# Mutating a nanobody against bacterioferritin

The target is bacterioferritin: MKDVQKTIQFLQKAATRLSAVALNHKIASKIFESQGFSKLAEKYAEHSASEMGFVEQFYERILDLDGEIQQEAVPAEQVPHDVEAYFQYDLQVSLDGVPQIEAAINSGIFDITTLELMKAYYQDEEEDLNWTKAQLDLIKLIGKQNYLVNQL

The starting nanobody: EVQLLESGGGLVQPGGSLRLSCAASGFDLEDDNMYWVRQAPGKGPEWVSTIFAIDGGTYYADSVKGRFTISRDNSKNTLYLQMNSLRAEDTAVYYCAKADLFTPRGHFEYRGQGTLVTVSS

Modelled complex:
């Protein structure tokens, strides 16, 4: 059953979490740049910008549904400075988020416009999950030092 | 005021069963994602199970999958954890927690004192 109030709540909480993750990706980008890993720094700068793009769309959708946007407090998170540790953090973000997006899509609460936005968001999160898994798998296959040399 | 009161813990033999309850007040249990978290002596908190508010979907840590079942009774505003085939490694203090959508693990809100489950022969 469509439910506009649950839709607004979901969009708000997704935007809050995603903006916090986008900030963490920007921090990680600067950490990796300082460590000399320019390719990873660019990748996470692009992830941060893409995620903020979704946050903007979630805010616009909240307003289109006659909701109010809140700036919500977020838990403080310690951003890992180690590349592999950050990949584990990022993987966990996706593993926690993807099932909640899927459950919301399958629950039938979204109007058509919101549903299409959530499907795009789901696809982007699944792509990020798969990318992160691939990086961790590559570290296992070729070793951390060899992996990091390729990220210069 | 949000309050969560865990009960139903106790001493049980390996292979036995227990049902934990978490009575909620100050909010409607169906509106929040609800979690069971456990803490074994000398260890950090471990996520056990989740029930999502939005669709009632249930999720479990690999260590308990197939043995534990999370459920809720919205009319009683009570969360449950049915624990079957208990093992010594399930010995812990069990807490229920609520969290908003997308709350990261490790930031669960523990609102009760917990209930002790001891699995010993």
């Amino acid at each position: 059953m469509k439910d506009v109030q649950k839709t607004i709540q979901f969009l708000q909480k997704a935007a809050t979490r995603l903006s916090a993750v986008a900030l963490n990706h920007k921090i990680a980008s600067k950490i990796f740049e300082s460590q000399g890993f320019s390719k990873l720094a660019e990748k996470y700068a692009e992830h941060s910008a893409s995620e903020m793009g979704f946050v903007e769309q979630f805010y616009e959708r909240i307003l289109d549904l006659d909701g109010e946007i809140q700036q919500e407090a977020v838990p403080a998170e310690q951003v890992p400075h180690d590349v592999e540790a950050y990949f584990q953090y990022d993987l966990q973000v996706s593993l926690d988020g993807v099932p909640q997006i899927e459950a919301a899509i399958n629950s039938g609460i979204f109007d058509i416009t919101t549903l299409e936005l959530m499907k795009a968001y789901y696809q982007d999160e699944e792509e990020d999950l798969n990318w992160t898994k691939a990086q961790l798998d590559l570290i296992k296959l070729i070793g951390k030092q060899n992996y990091l040399v390729n990220q210069l | 005021e949000v309050q969560l009161l865990e009960s139903g813990g106790g001493l049980v033999q390996p292979g036995g069963s227990l049902r934990l309850s978490c009575a909620a007040s100050g909010f409607d249990l169906e509106d929040d994602n609800m979690y069971w978290v456990r803490q074994a002596p000398g260890k950090g908190p471990e996520w056990v199970s989740t029930i999502f508010a939005i669709d009632g979907g249930t999720y479990y840590a690999d260590s308990v999958k197939g043995r534990f079942t999370i459920s809720r009774d919205n009319s009683k505003n009570t969360l449950y954890l049915q624990m079957n085939s208990l093992r010594a490694e399930d010995t812990a203090v069990y807490y229920c927690a609520k969290a908003d959508l997308f709350t990261p693990r490790g930031h669960f809100e523990y609102r009760g004192q917990g209930t002790l489950v001891t699995v010993s022969s």

All structures and outcomes here are computed predictions, with no binding measured.

## Step 1: Pro104Met

Carrying Pro104Met, the binder is predicted to attach less firmly, so the starting sequence remains the working design. Pro104, in CDR3 (numbering is sequential along each chain), rests against target Arg17. Methionine instead makes a backbone hydrogen bond to target Asp96, while CDR2 loses contacts with target Pro99 and Ala103. Proline restricts the backbone, and that stiffness may help seat the binder.

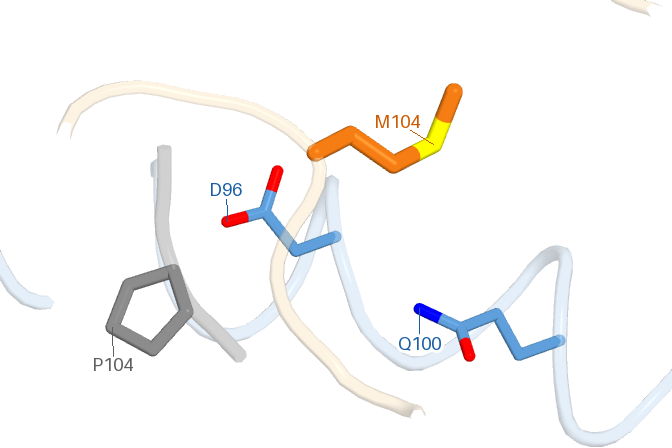
Pro104Met near target Asp96 and Gln100, with the old binder laid onto the new pose, the old side chain gray, the new one orange and target residues blue. These views use one predicted model apiece and draw its polar contacts as dashes; the text follows the consensus of the predictions, so the two can differ.

## Step 2: Phe102Leu/Pro104Trp/His107Tyr

Set against the working design, Phe102Leu/Pro104Trp/His107Tyr is far inferior in predicted binding and is dropped. All three positions lie in CDR3. Phe102 nestles among target Phe10, Lys13, Ala14, Arg17, Gly97, Gln100 and Ile101, while the binder's Pro104 and His107 touch target Arg17 and Pro75, respectively. The variant cannot be placed reliably on the target, and no single mutation can be blamed.

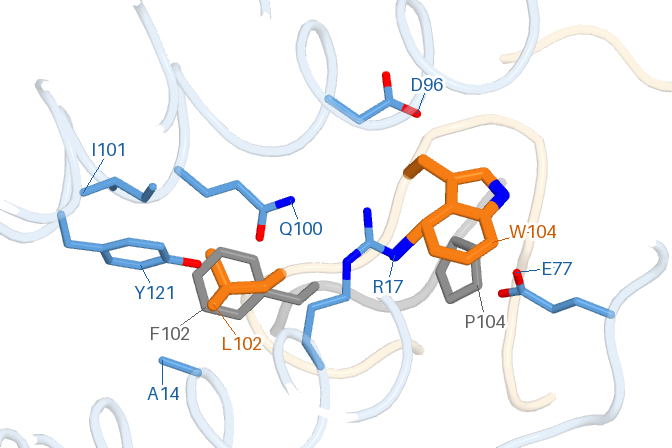
Phe102Leu and Pro104Trp, with target residues including Ala14, Arg17, Asp96 and Gln100.

## Step 3: Ile54Phe/Phe102Ile

Ile54Phe/Phe102Ile is a large predicted loss for binding and is not kept. In the working design, Ile54 of CDR2 covers a nonpolar patch formed by target Ala103, Ala104 and Ile109. A ring may be too bulky there, or isoleucine, which branches close to the backbone, may fit poorly at binder position 102. Without a dependable model of the complex, both ideas remain conjecture.

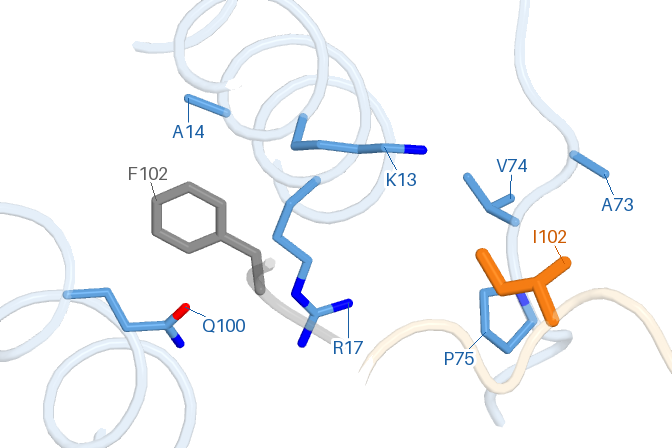
Phe102Ile laid onto the earlier pose, near target Lys13, Ala14, Arg17 and Gln100.

## Step 4: Phe52Asn/Ile54Arg/Leu101Ser

All told, the Phe52Asn/Ile54Arg/Leu101Ser variant is expected to bind much more weakly, and it is discarded. Phe52 of CDR2 ordinarily lies against target Pro99, Gln100 and Ala103, and Leu101 of CDR3 against target Phe10 and Lys13. Making these two and Ile54 polar probably removes much of the hydrophobic surface that the binder buries, although no clear binding arrangement emerges to confirm it.

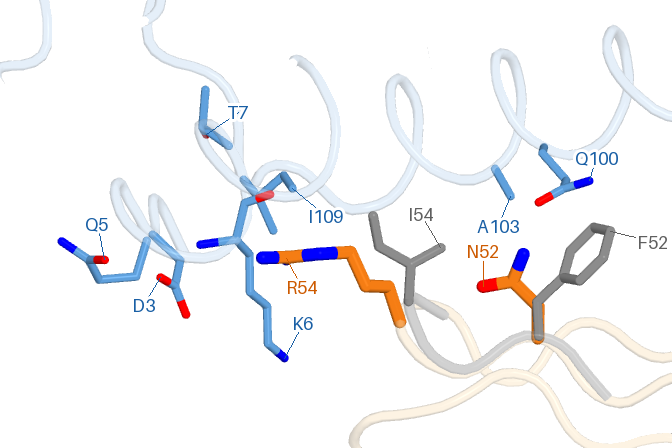
Ile54Arg and Phe52Asn laid onto the earlier pose, with target residues including Lys6, Gln100, Ala103 and Ile109.

## Step 5: Phe102Tyr

In this binder, Phe102Tyr sharply reduces predicted binding, so phenylalanine stays. The only addition is a hydroxyl, on a ring that sits between target helices beside Phe10, Ala14 and Ile101. A buried hydroxyl needs both room and a hydrogen-bond partner, and this pocket plausibly fails to provide them. That is an inference, since the variant's position on the target is uncertain.

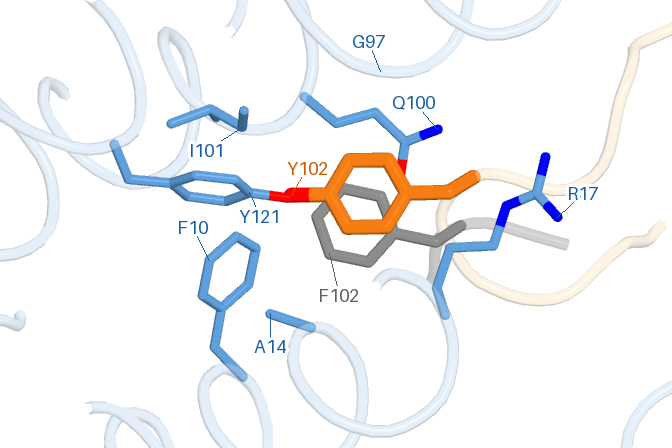
Phe102Tyr, with target residues including Phe10, Ala14, Ile101 and Tyr121.

## Step 6: Tyr59Met

If Tyr59Met is introduced, binding is predicted to improve, and this variant becomes the working design. Both side chains at this CDR2 position touch target Pro99, but nearby Ile54 and Asp55 of the binder now also reach target Ser107. The slimmer, more flexible methionine may let the loop settle closer while preserving the nonpolar contact.

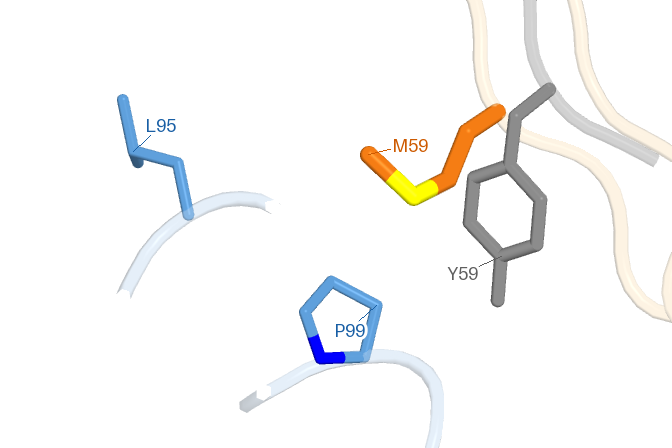
Tyr59Met beside target Leu95 and Pro99.

## Step 7: Asn33Pro/Asp55Asn

Carrying Asn33Pro/Asp55Asn, the binder is expected to hold far less firmly, and the pair is rejected. Asn33 of CDR1 hydrogen-bonds to target Gln100, whereas proline only leans on it. In CDR2, Asn55 keeps the aspartate's contacts and adds a hydrogen bond to the backbone of target Ala103.

The binder shifts, gaining salt bridges to target Lys6 and Lys13 but lifting its Ile54 off target Ala103, Ala104 and Ser107. The lost Gln100 bond is a reasonable suspect, though neither mutation is tested alone.

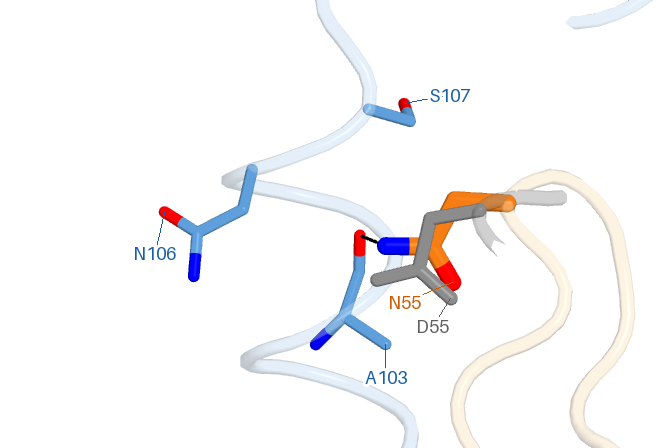
Asp55Asn beside target Ala103, Asn106 and Ser107.

## Step 8: Met59Leu/Leu101Tyr/Phe102Ile

Compared with the working design, Met59Leu/Leu101Tyr/Phe102Ile shows far poorer modelled binding and is set aside. It alters the CDR2 residue on target Pro99 and both CDR3 residues on target Phe10 and Lys13. No trustworthy complex results, so contacts cannot explain the drop. Phe102Ile also appears in step 3, which casts suspicion on it without isolating it.

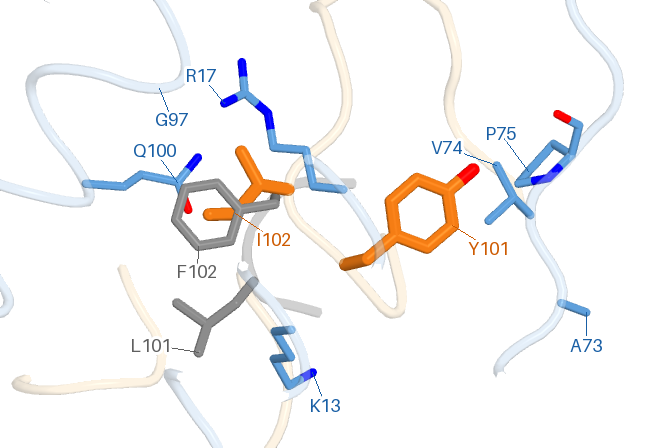
Phe102Ile and Leu101Tyr, with target residues including Lys13, Arg17, Gly97 and Gln100.

## Step 9: Leu29Ile/His107Gln

Leu29Ile/His107Gln is predicted to be roughly binding-neutral, and the working design is unchanged. Position 29 in CDR1 has no lasting target contact with either side chain. In CDR3, Gln107 still touches target Pro75 but lacks the histidine's hydrogen bond to the backbone of target Ala76, and binder Pro104 leaves target Pro75. These contacts seem to contribute little.

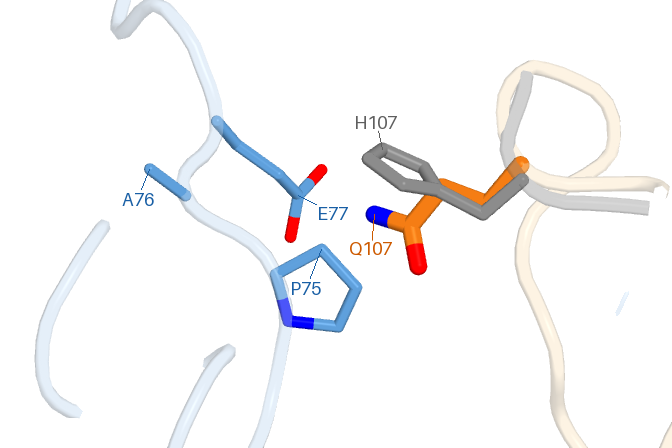
His107Gln beside target Pro75, Ala76 and Glu77.

## Step 10: Asp55Ser/Phe102Leu/Phe108Tyr

All told, the Asp55Ser/Phe102Leu/Phe108Tyr variant is computed to bind more strongly, and all three mutations are carried forward. Leu102 retains target Ala14, Arg17, Gly97 and Gln100, including the backbone hydrogen bond to Gln100, but does not reach as widely as the ring. Ser55 touches target Ala103 and Ala104 in place of Ala103 and Ser107. Position 108 in CDR3 makes no persistent contact before or after.

The binder also repositions. Its Ile54 moves from the alanine patch to target Lys6, its Glu30 forms a salt bridge with that lysine, and its Asp31 hydrogen-bonds to target Gln9. Smaller side chains may permit this new seating, but the credit belongs to the set. Phe102Leu also occurs in step 2, so its sequence context evidently matters.

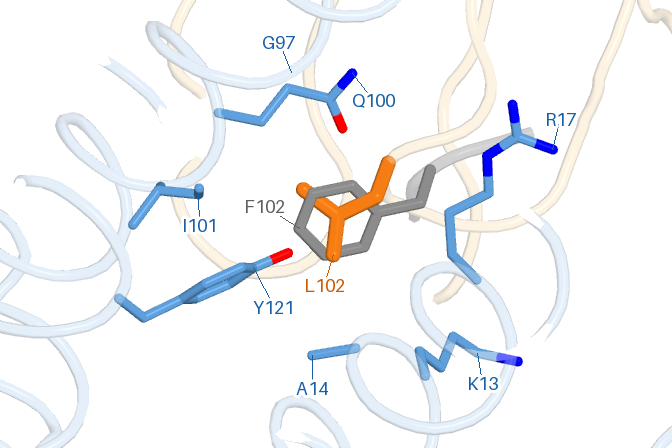
Phe102Leu, with target residues including Ala14, Arg17, Gly97 and Gln100.

## Step 11: Leu101Met/Glu109Asp

In this binder, Leu101Met/Glu109Asp boosts predicted binding, and both CDR3 mutations join the working design. Met101 keeps the leucine's contacts with target Phe10 and Lys13 and extends to Gln9, although binder Ile54 loses a contact with target Phe10. Neither acid at binder position 109 steadily engages the target. Methionine's longer reach is the visible explanation, but an indirect effect of Asp109 cannot be excluded.

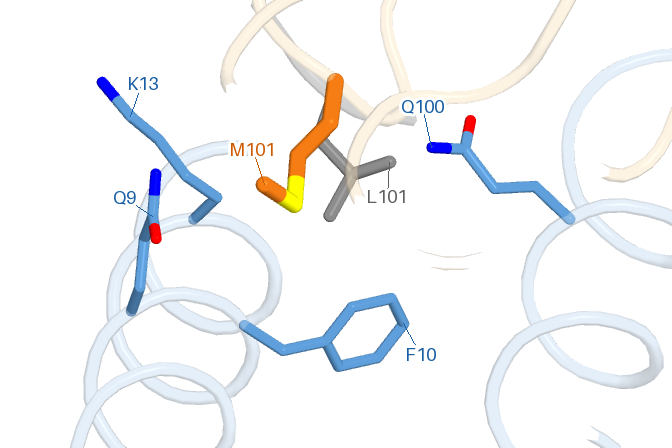
Leu101Met with target Gln9, Phe10, Lys13 and Gln100.

## Step 12: Met101Glu/Pro104His

If Met101Glu/Pro104His is introduced, binding is expected to weaken greatly, so neither mutation is kept. Glu101 abandons target Gln9 and Phe10 and lies along Lys13 and Arg17. His104 meets target Tyr89 and Gln92, whereas the proline rests on Val93. As the binder moves, its Asp100 loses a salt bridge to target Lys13, and its Leu102 loses both target Ala14 and the backbone bond to Gln100. A charge probably suits the surface around target Phe10 poorly, and removing proline may also loosen the loop.

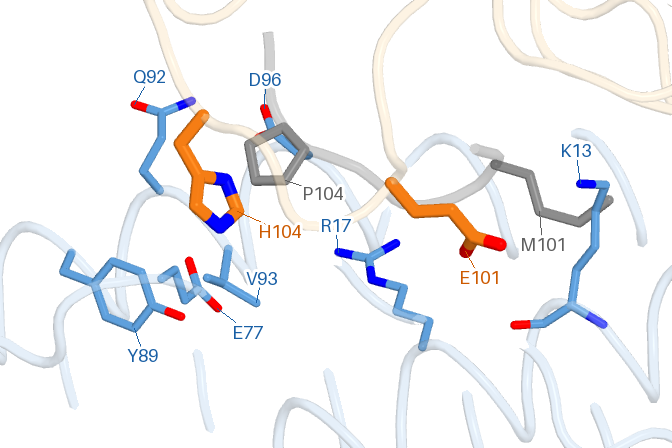
Met101Glu and Pro104His, with the old binder laid onto the new pose, near target Lys13, Arg17, Tyr89 and Gln92.

## Step 13: Ser55Asp/Met59Tyr/Leu102Phe

With Ser55Asp/Met59Tyr/Leu102Phe, the binder is predicted to attach less firmly, and the working design stands. These reversions restore much of the starting arrangement: Phe102 regains its broad contacts, and binder Ile54 returns from target Lys6 to Ala103 and Ala104. Meanwhile, binder Pro104 leaves target Val93, and binder Arg105 loses its backbone hydrogen bond to target Asp96. Wider contact by one side chain need not improve the whole interface.

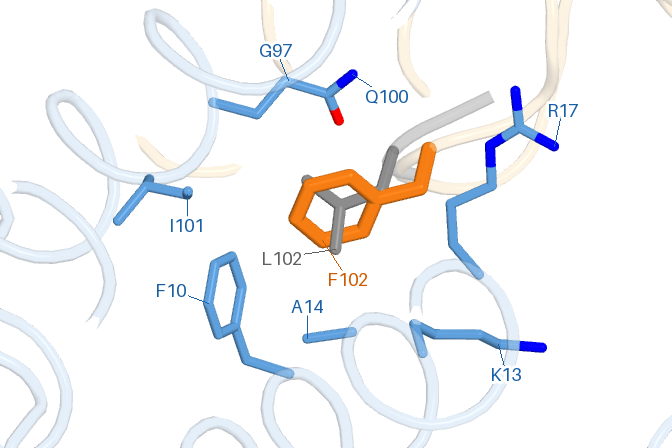
Leu102Phe, with target residues including Phe10, Lys13, Gly97 and Ile101.

## Step 14: Phe52Gly

Set against the working design, Phe52Gly is far inferior in computed binding and is dropped. Glycine has no side chain to replace the ring on target Pro99, Gln100 and Ala103. The binder shifts, its Ser55 leaves target Ala103, and CDR3 loses its contact with target Gln9 and its salt bridge to Lys13. Because this mutation stands alone, it is good evidence that Phe52 helps position the entire interface.

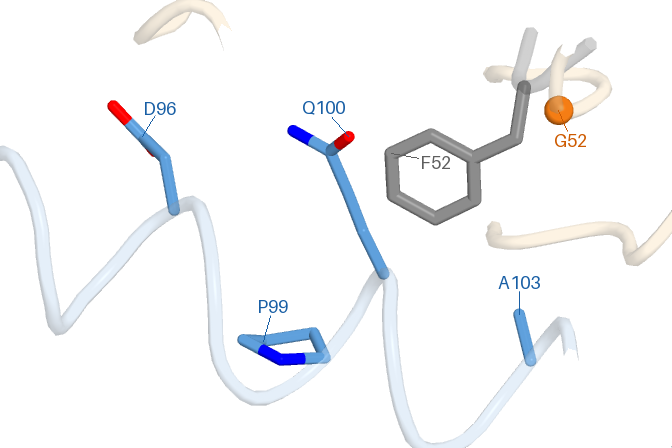
Phe52Gly with target Asp96, Pro99, Gln100 and Ala103.

## Step 15: Met59Tyr/Leu102Phe

Met59Tyr/Leu102Phe is a large loss for predicted binding and is not adopted. Tyr59 touches only target Pro99, where methionine also reaches Asp96. Phe102 adds target Lys13 to the leucine's contacts but misses Gly97 and Ile101, which it reaches in step 13. Binder Met101 loses target Gln9, and binder Arg105 no longer lies against target Asp96. Step 13 differs only in having Asp55 and suffers less, suggesting that the preferred residue at binder position 55 depends on those at 59 and 102.

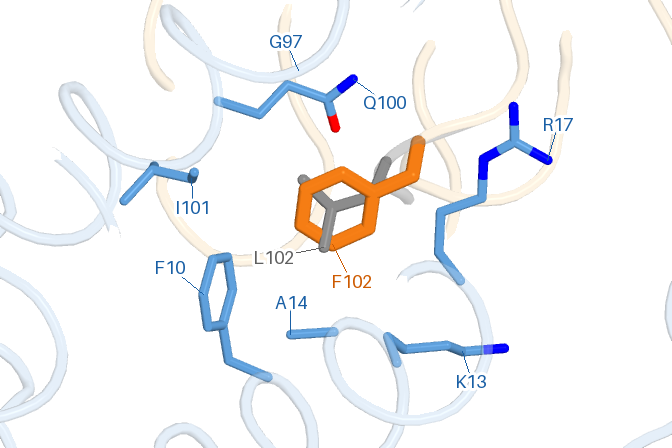
Leu102Phe, with target residues including Phe10, Ala14, Arg17 and Gln100.

## The final design

The best design is that of step 11, predicted to bind far better than the start. It carries Asp55Ser/Tyr59Met/Leu101Met/Phe102Leu/Phe108Tyr/Glu109Asp, and its interface is modelled with confidence.

Its sequence: EVQLLESGGGLVQPGGSLRLSCAASGFDLEDDNMYWVRQAPGKGPEWVSTIFAISGGTMYADSVKGRFTISRDNSKNTLYLQMNSLRAEDTAVYYCAKADMLTPRGHYDYRGQGTLVTVSS

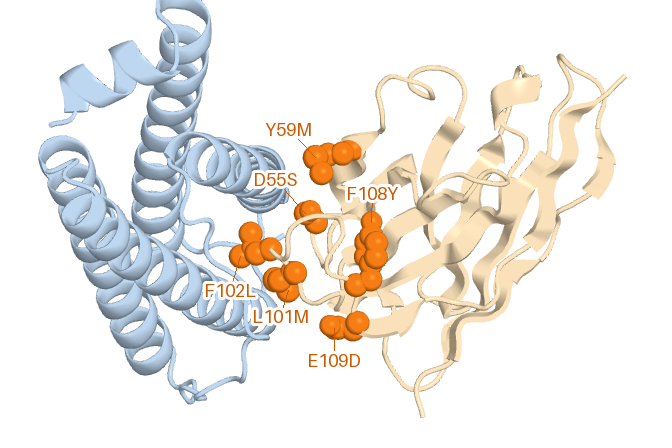
The final complex, with the target pale blue, the binder pale orange and side chains that differ from the start as orange spheres.

## What this target wants from a binder

The predictions favor hydrophobic side chains on two neighboring helical surfaces. In CDR3, Met101 and Leu102 cover target Gln9, Phe10, Lys13, Ala14, Arg17 and Gln100, with the binder's Pro104 on target Val93. In CDR2, the aromatic Phe52 and flexible Met59 sit around target Pro99. A small Ser55 is favored in the company of Met59 and Leu102, so these positions are best chosen together.

Polar contacts frame this core. Binder Asp31 and Asn33 hydrogen-bond to target Gln9 and Gln100, and binder Asp100 and Arg105 form salt bridges with target Lys13 and Asp96. Binder positions 29 and 107 appear to tolerate modest changes.

The clearest things to avoid, each predicted to weaken binding on its own, are glycine at binder position 52, tyrosine at 102 and methionine in place of Pro104. Isoleucine at 102, proline at 33 and serine or glutamate at 101 also look unfavorable, although that evidence comes only from combined mutations.